The target is the HTH-type transcriptional regulator SinR from Clostridium.

Target sequence: MRVKEKRLKRKIKQNELARRVGVSREYIRLIEKGIARNPNNELMKKISDILECSIEELFFSQKEERNNDE

Starting antibody Fv, numbered sequentially along each chain: VH: QVQLPESGPRLVKPSETLSLTCSVSGESISSGTSIWTWIRQHPGKGLEWIGNIFSSGLTLYSPSLKTRLTISIDTSKNQFYLRLNSATAADTAVYYCAREPAYYYRSRSGDYGFDVWGQGTTVTVSS VL: DIVMTQSPLSLPVTPGEPASISCRSSQSLLDPDDPSSVDWYLQKPGQSPQLLIYLTSNRASGVPDRFSGSGSGTYFTLKISRVEAEDVGVYYCMQDLNDVYTFGQGTKVEIK

Structures and outcomes alike are computed: a prediction, not an assay, decides how each candidate fares.

Upon VH Y103D/Y112F with VL S36T/D96K, the complex is predicted to form far less readily. In the parent, VL D96 makes salt bridges with target R29 and K33, while VH Y103 and Y112 rest on target M1 and I35. The candidate has no reliable pose, but a lysine facing two positive side chains is a likely liability.

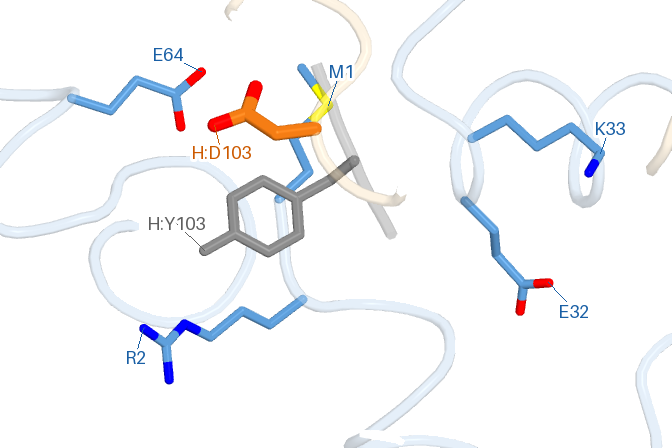
VH Y103D is overlaid on the parent's pose, with the old side chain gray, the new one orange, and target residues including M1, K33 and E64 blue. These views use one predicted model apiece and draw its polar contacts as dashes; the description keeps to bonds found in a majority of the models.

When it comes to VH E100M with VL D99G, predicted binding gets much worse. Both edits remove an acid from a salt bridge, VH E100 with target K33 and VL D99 with target R7. Lost charge pairing may be why no dependable pose emerges.

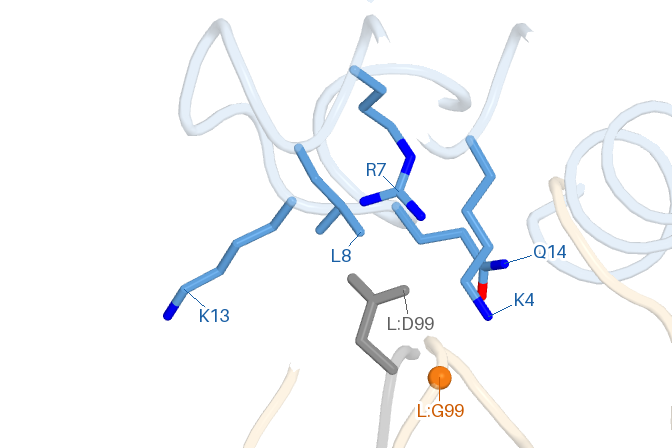
VL D99G is overlaid on the parent's pose near target K4, R7 and L8.

For the variant with VH E100D/Y105T and VL T56N/L97Q, modelled binding is far weaker than the parent's. VH Y105 and VL T56 have no steady contacts to lose. The pose is uncertain, but the shorter aspartate may fail to reach target K33, and glutamine may poorly replace VL L97 against target R25 and R29.

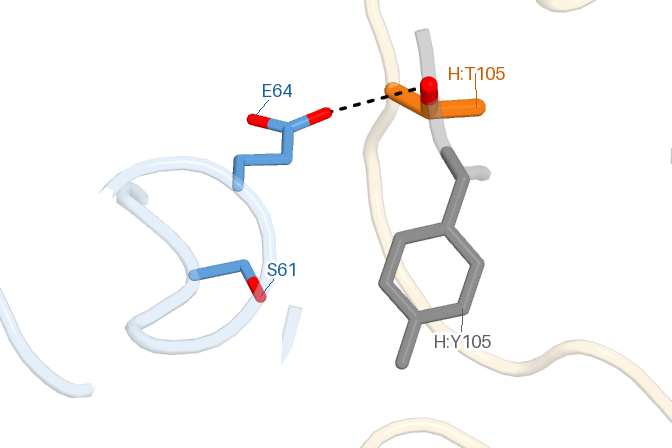
VH Y105T is shown with target S61 and E64.

With VH Y105Q/R106K and VL S37F/D99Y, the complex is expected to form much less readily. Bulky rings replace VL S37, which hydrogen-bonds to target E26 and R29, and VL D99, the partner of target R7. Crowding and lost polar bonds are plausible causes, though no trustworthy structure confirms them.

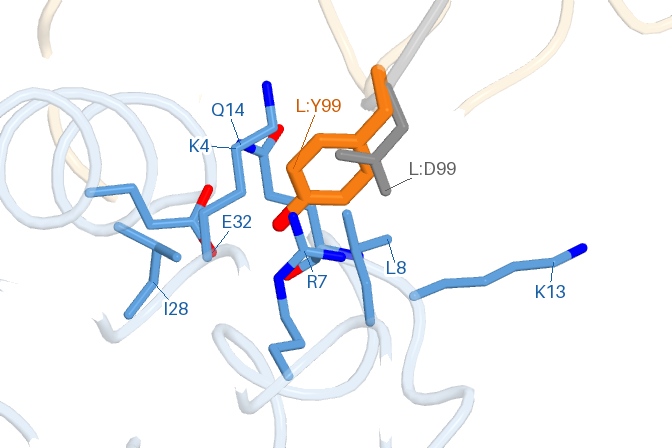
VL D99Y is overlaid on the parent's pose near target R7, Q14 and E32.

As for VH A102H/Y103I/R106Q with VL D96Q, computed binding falls sharply. Glutamine cannot keep the salt bridges from VL D96 to target R29 and K33, and the VH edits alter residues touching target M1 and N68. Without a settled pose, the blame cannot be apportioned.

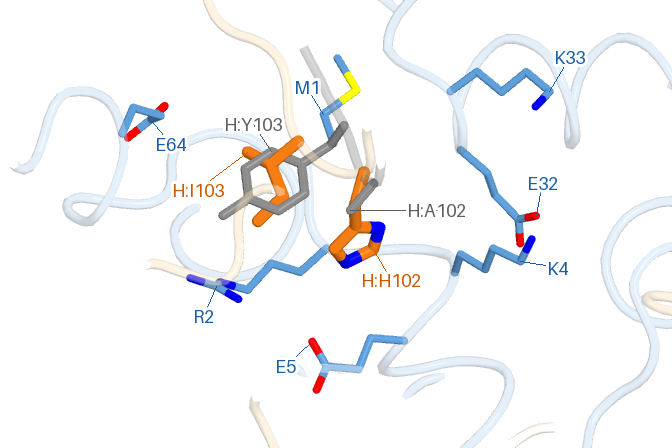
VH A102H/Y103I is shown near target M1, E32 and K33.

The VH F54Y/Y112S variant is predicted to bind more weakly than the parent. VH Y54 preserves the packing on target E5 and L8, whereas VH S112 gives up target I35 and only grazes K33. The pose shifts: VH Y104 trades target R37 for K33, VH Y105 meets target Q62, and VH R106 stops packing against target N68. Removing the ring at VH 112 seems the likelier cause.

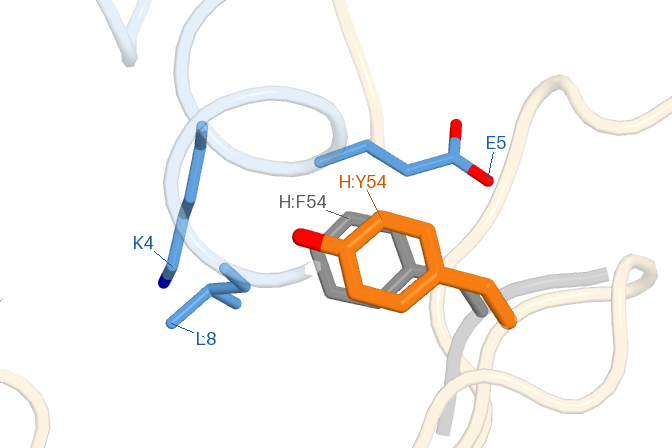
VH F54Y is shown with target K4, E5 and L8.

Upon VL S37T/N98R, the modelled complex forms far less readily, and its geometry is uncertain. In the parent, VL N98 makes backbone-mediated hydrogen bonds with target Q14 and N15. Arginine adds bulk and positive charge near a basic surface, while threonine's methyl may disturb the bonds from VL S37 to target E26 and R29.

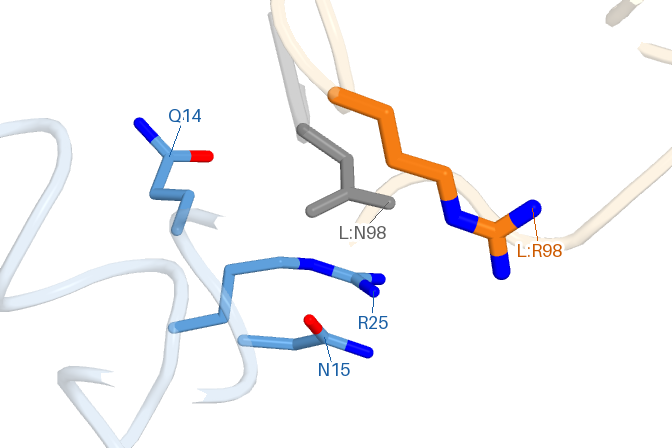
VL N98R is shown with target Q14, N15 and R25.

When it comes to VH Y112E with VL D99Q, predicted binding drops steeply, leaving no reliable pose. One edit removes the ring lying on target I35, the other the charge paired with target R7. Any relief of repulsion between VL D99 and target E32 apparently fails to compensate.

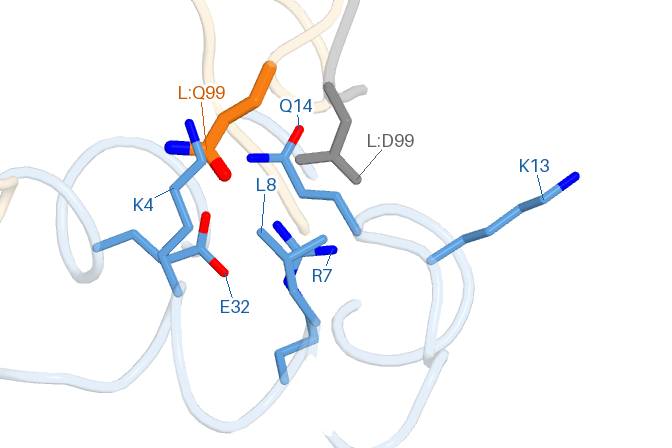
VL D99Q is overlaid on the parent's pose near target R7 and E32.

For VH E100I/A102N/Y105D, expected binding is far below the parent's. Of the three original residues, only VH E100 has a steady contact, its salt bridge to target K33. Losing it is the simplest explanation, although the candidate cannot be placed with confidence.

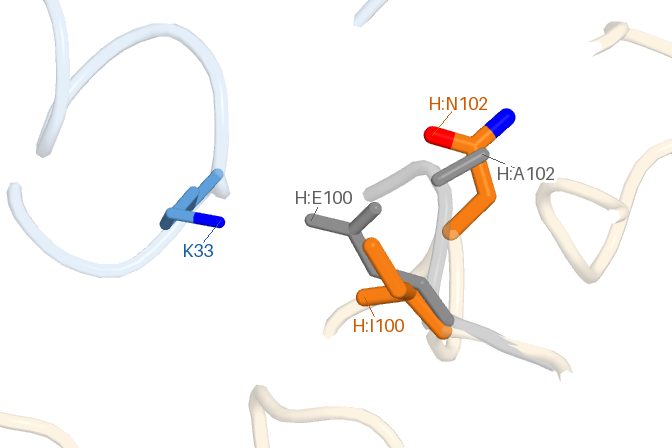
VH E100I/A102N is overlaid on the parent's pose beside target K33.

Upon VH Y103D/S107R with VL D96E/N98D, the complex is predicted to form more readily, and this candidate becomes the parent. VL E96 keeps the salt bridges to target R29 and K33, adds one to K4 and packs against R29. Its extra methylene plausibly supplies the reach, though no candidate isolates this edit. VL D98 retains the asparagine's contacts.

The VH changes look less helpful. VH D103 leaves target M1 and lies near the like-charged E64, while VH R107 packs against target R37 despite their shared charge. VH Y104 also loses its hydrogen bond to target R37.

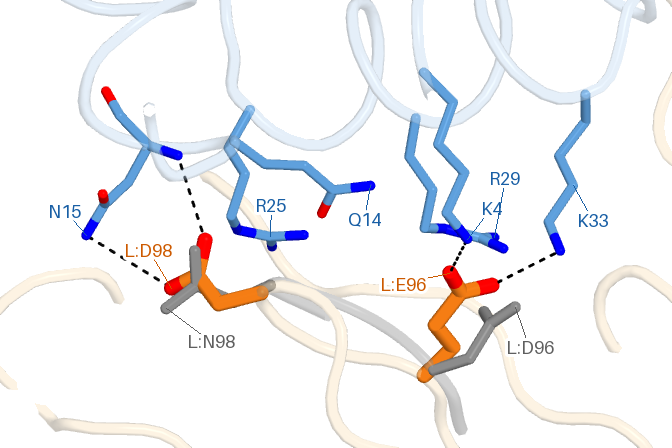
VL D96E/N98D is shown with target K4, Q14, N15, R29 and K33.

As for VL S36P/E96Y, computed binding gets much worse, with no dependable pose. Tyrosine removes the charge that engages target K4, R29 and K33, and proline removes the serine now hydrogen-bonded to target E26. The lost salt bridges probably matter more.

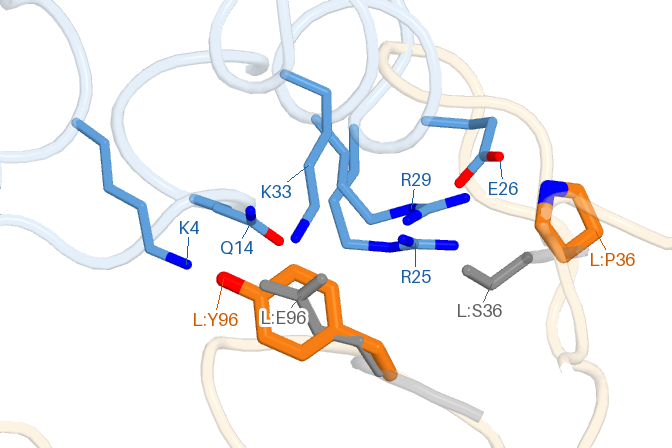
VL S36P/E96Y is overlaid on the parent's pose near target K4, E26, R29 and K33.

The variant with VH L60F/Y104I/Y105T and VL S36P has far weaker predicted binding than the parent. Before the edits, VH L60 touches target L8, both tyrosines touch target M1, and VH Y104 also covers target G34 and R37. Altered packing or a proline-stiffened CDR-L1 could be responsible, but the pose is too uncertain to tell.

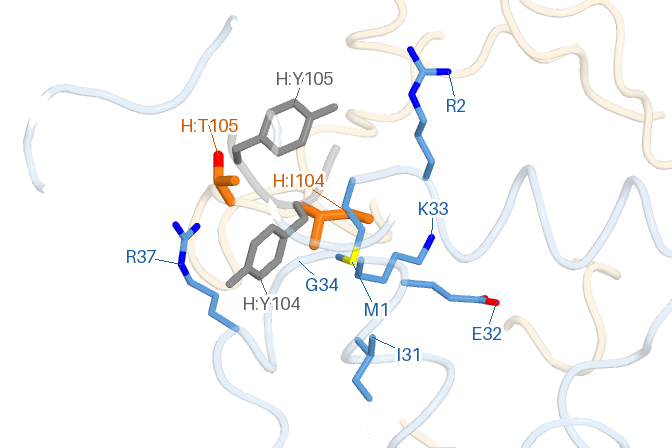
VH Y104I/Y105T is overlaid on the parent's pose near target M1, G34 and R37.

With VH Y104E/Y112K and VL S37N/L55V, the modelled complex forms about as readily, and the parent stays. VH E104 leaves target M1 but packs on K33 and G34, with a backbone hydrogen bond to R37. VH K112 still lies against target I35, though near the positive R37. VL N37 bonds to target E26 instead of R29, and VL V55 touches target L30 instead of I35. These exchanges appear to balance.

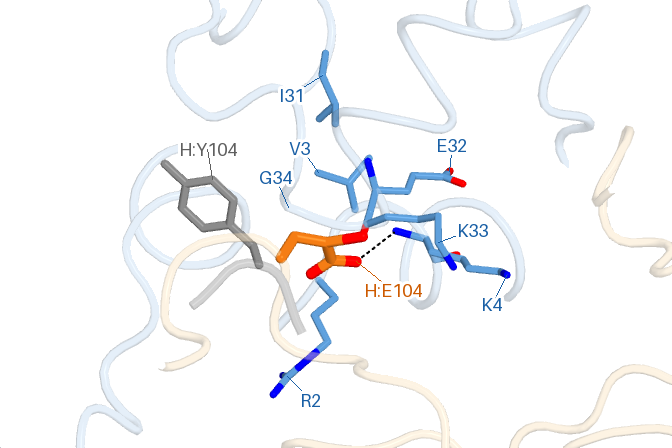
VH Y104E is shown near target E32, K33 and G34.

When it comes to VL S36G/D98N, predicted binding gets better, and both edits are carried forward. The restored VL N98 keeps the existing contacts and adds a hydrogen bond to the backbone of target Q14, while VL D99 gains packing on target L8. VL G36 gives up a hydrogen bond to target E26. The amide's ability to donate a bond, or glycine's flexibility, may outweigh that loss.

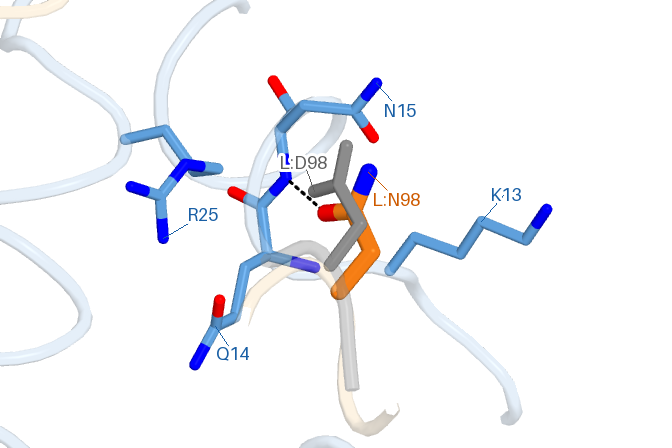
VL D98N is shown with target K13, Q14, N15 and R25.

For VH A102G/Y105L, computed binding is on par with that of the parent, which is retained. VH 102 makes no steady contact either way, and VH 105 merely brushes target K33 instead of Q62. Both seem peripheral in this pose.

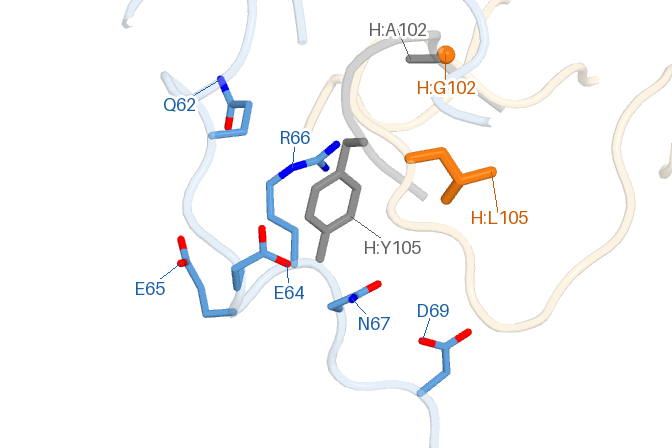
VH A102G/Y105L is shown with target Q62, E64 and E65.

Upon VH S56Q/D103E with VL D34E/L55I, the complex is expected to form far less readily. Three edits lengthen polar residues already engaged: VH S56 with target E5, VH D103 with target E32 and the K4 backbone, and VL D34 with target R25. They may overshoot their partners, but no reliable pose shows this.

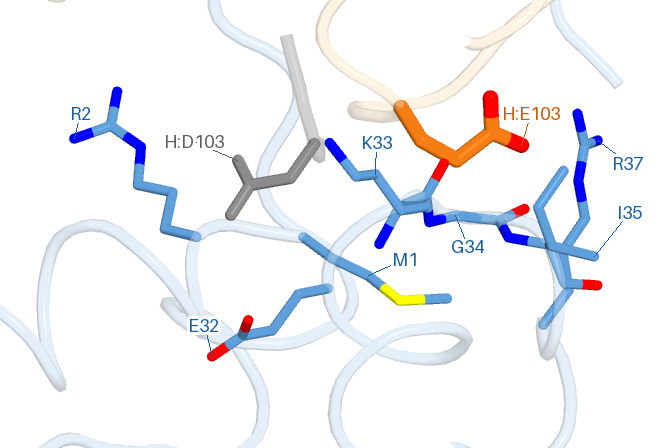
VH D103E is overlaid on the parent's pose near target M1, E32 and K33.

As for VH Y105L with VL L55I/L97I, predicted binding improves, making this the parent. VL I55 packs on target L30 as well as I35, VL I97 stays on target R25, and VH L105 only skims target E64. Elsewhere, VH A102 meets target M1 and the VL P35 backbone bonds to target R25, while VL D99 loses target L8. The branched isoleucine at VL 55 may fit the hydrophobic patch better, but the gain belongs to the edits jointly.

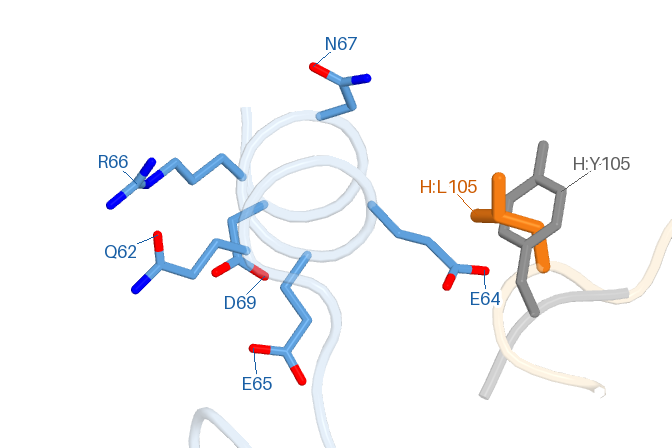
VH Y105L is shown with target Q62, E64 and E65.

The variant with VH P101R and VL P35A is modelled to bind more weakly than the parent. VH R101 finds no steady partner, VL A35 loses the backbone hydrogen bond to target R25, and VH Y112 loses its bond to target R29. One or both prolines may hold their loops in a useful shape.

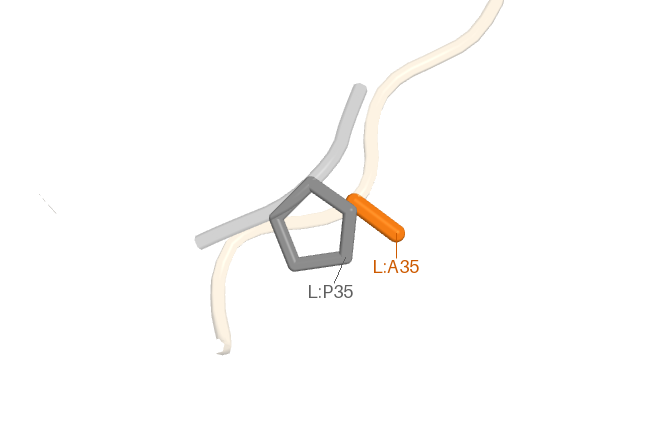
VL P35A is shown with no target residue close enough to draw.

The best design carries VH Y103D/Y105L/S107R and VL S36G/L55I/D96E/L97I. Its interface is confidently modelled, and its predicted binding is far better than that of the starting Fv.

Final sequence: VH: QVQLPESGPRLVKPSETLSLTCSVSGESISSGTSIWTWIRQHPGKGLEWIGNIFSSGLTLYSPSLKTRLTISIDTSKNQFYLRLNSATAADTAVYYCAREPADYLRRRSGDYGFDVWGQGTTVTVSS VL: DIVMTQSPLSLPVTPGEPASISCRSSQSLLDPDDPGSVDWYLQKPGQSPQLLIYITSNRASGVPDRFSGSGSGTYFTLKISRVEAEDVGVYYCMQEINDVYTFGQGTKVEIK

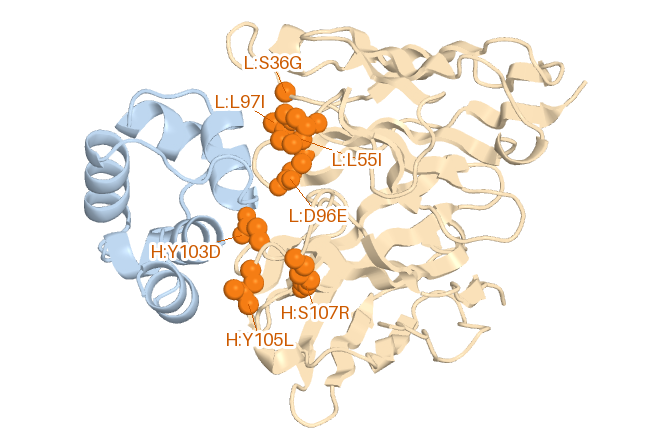
The final complex shows the target in pale blue, the binder in pale orange, and side chains changed from the start as orange spheres.

The predictions favor, above all, acids facing this target's basic residues: glutamate at VL 96 for target K4, R29 and K33, glutamate at VH 100 for target K33, and aspartates at VL 99 and VL 34 for target R7 and R25. Around them, they favor compact hydrogen-bonding residues: VL N98 at target Q14 and N15, VL S37 at target E26 and R29, and VH S56 at target E5. Nonpolar packing completes the interface, with VH F54, L58 and L60 around target L8, VL I55 on target L30 and I35, and a large side chain such as tyrosine at VH 112.

The predictions disfavor removing the charge at VL 96 or VL 99, replacing VH E100, lengthening several engaged polar residues at once, and putting proline at VL 36, where the best design has glycine beside VL P35. Because every candidate combines edits, each of these preferences remains an inference.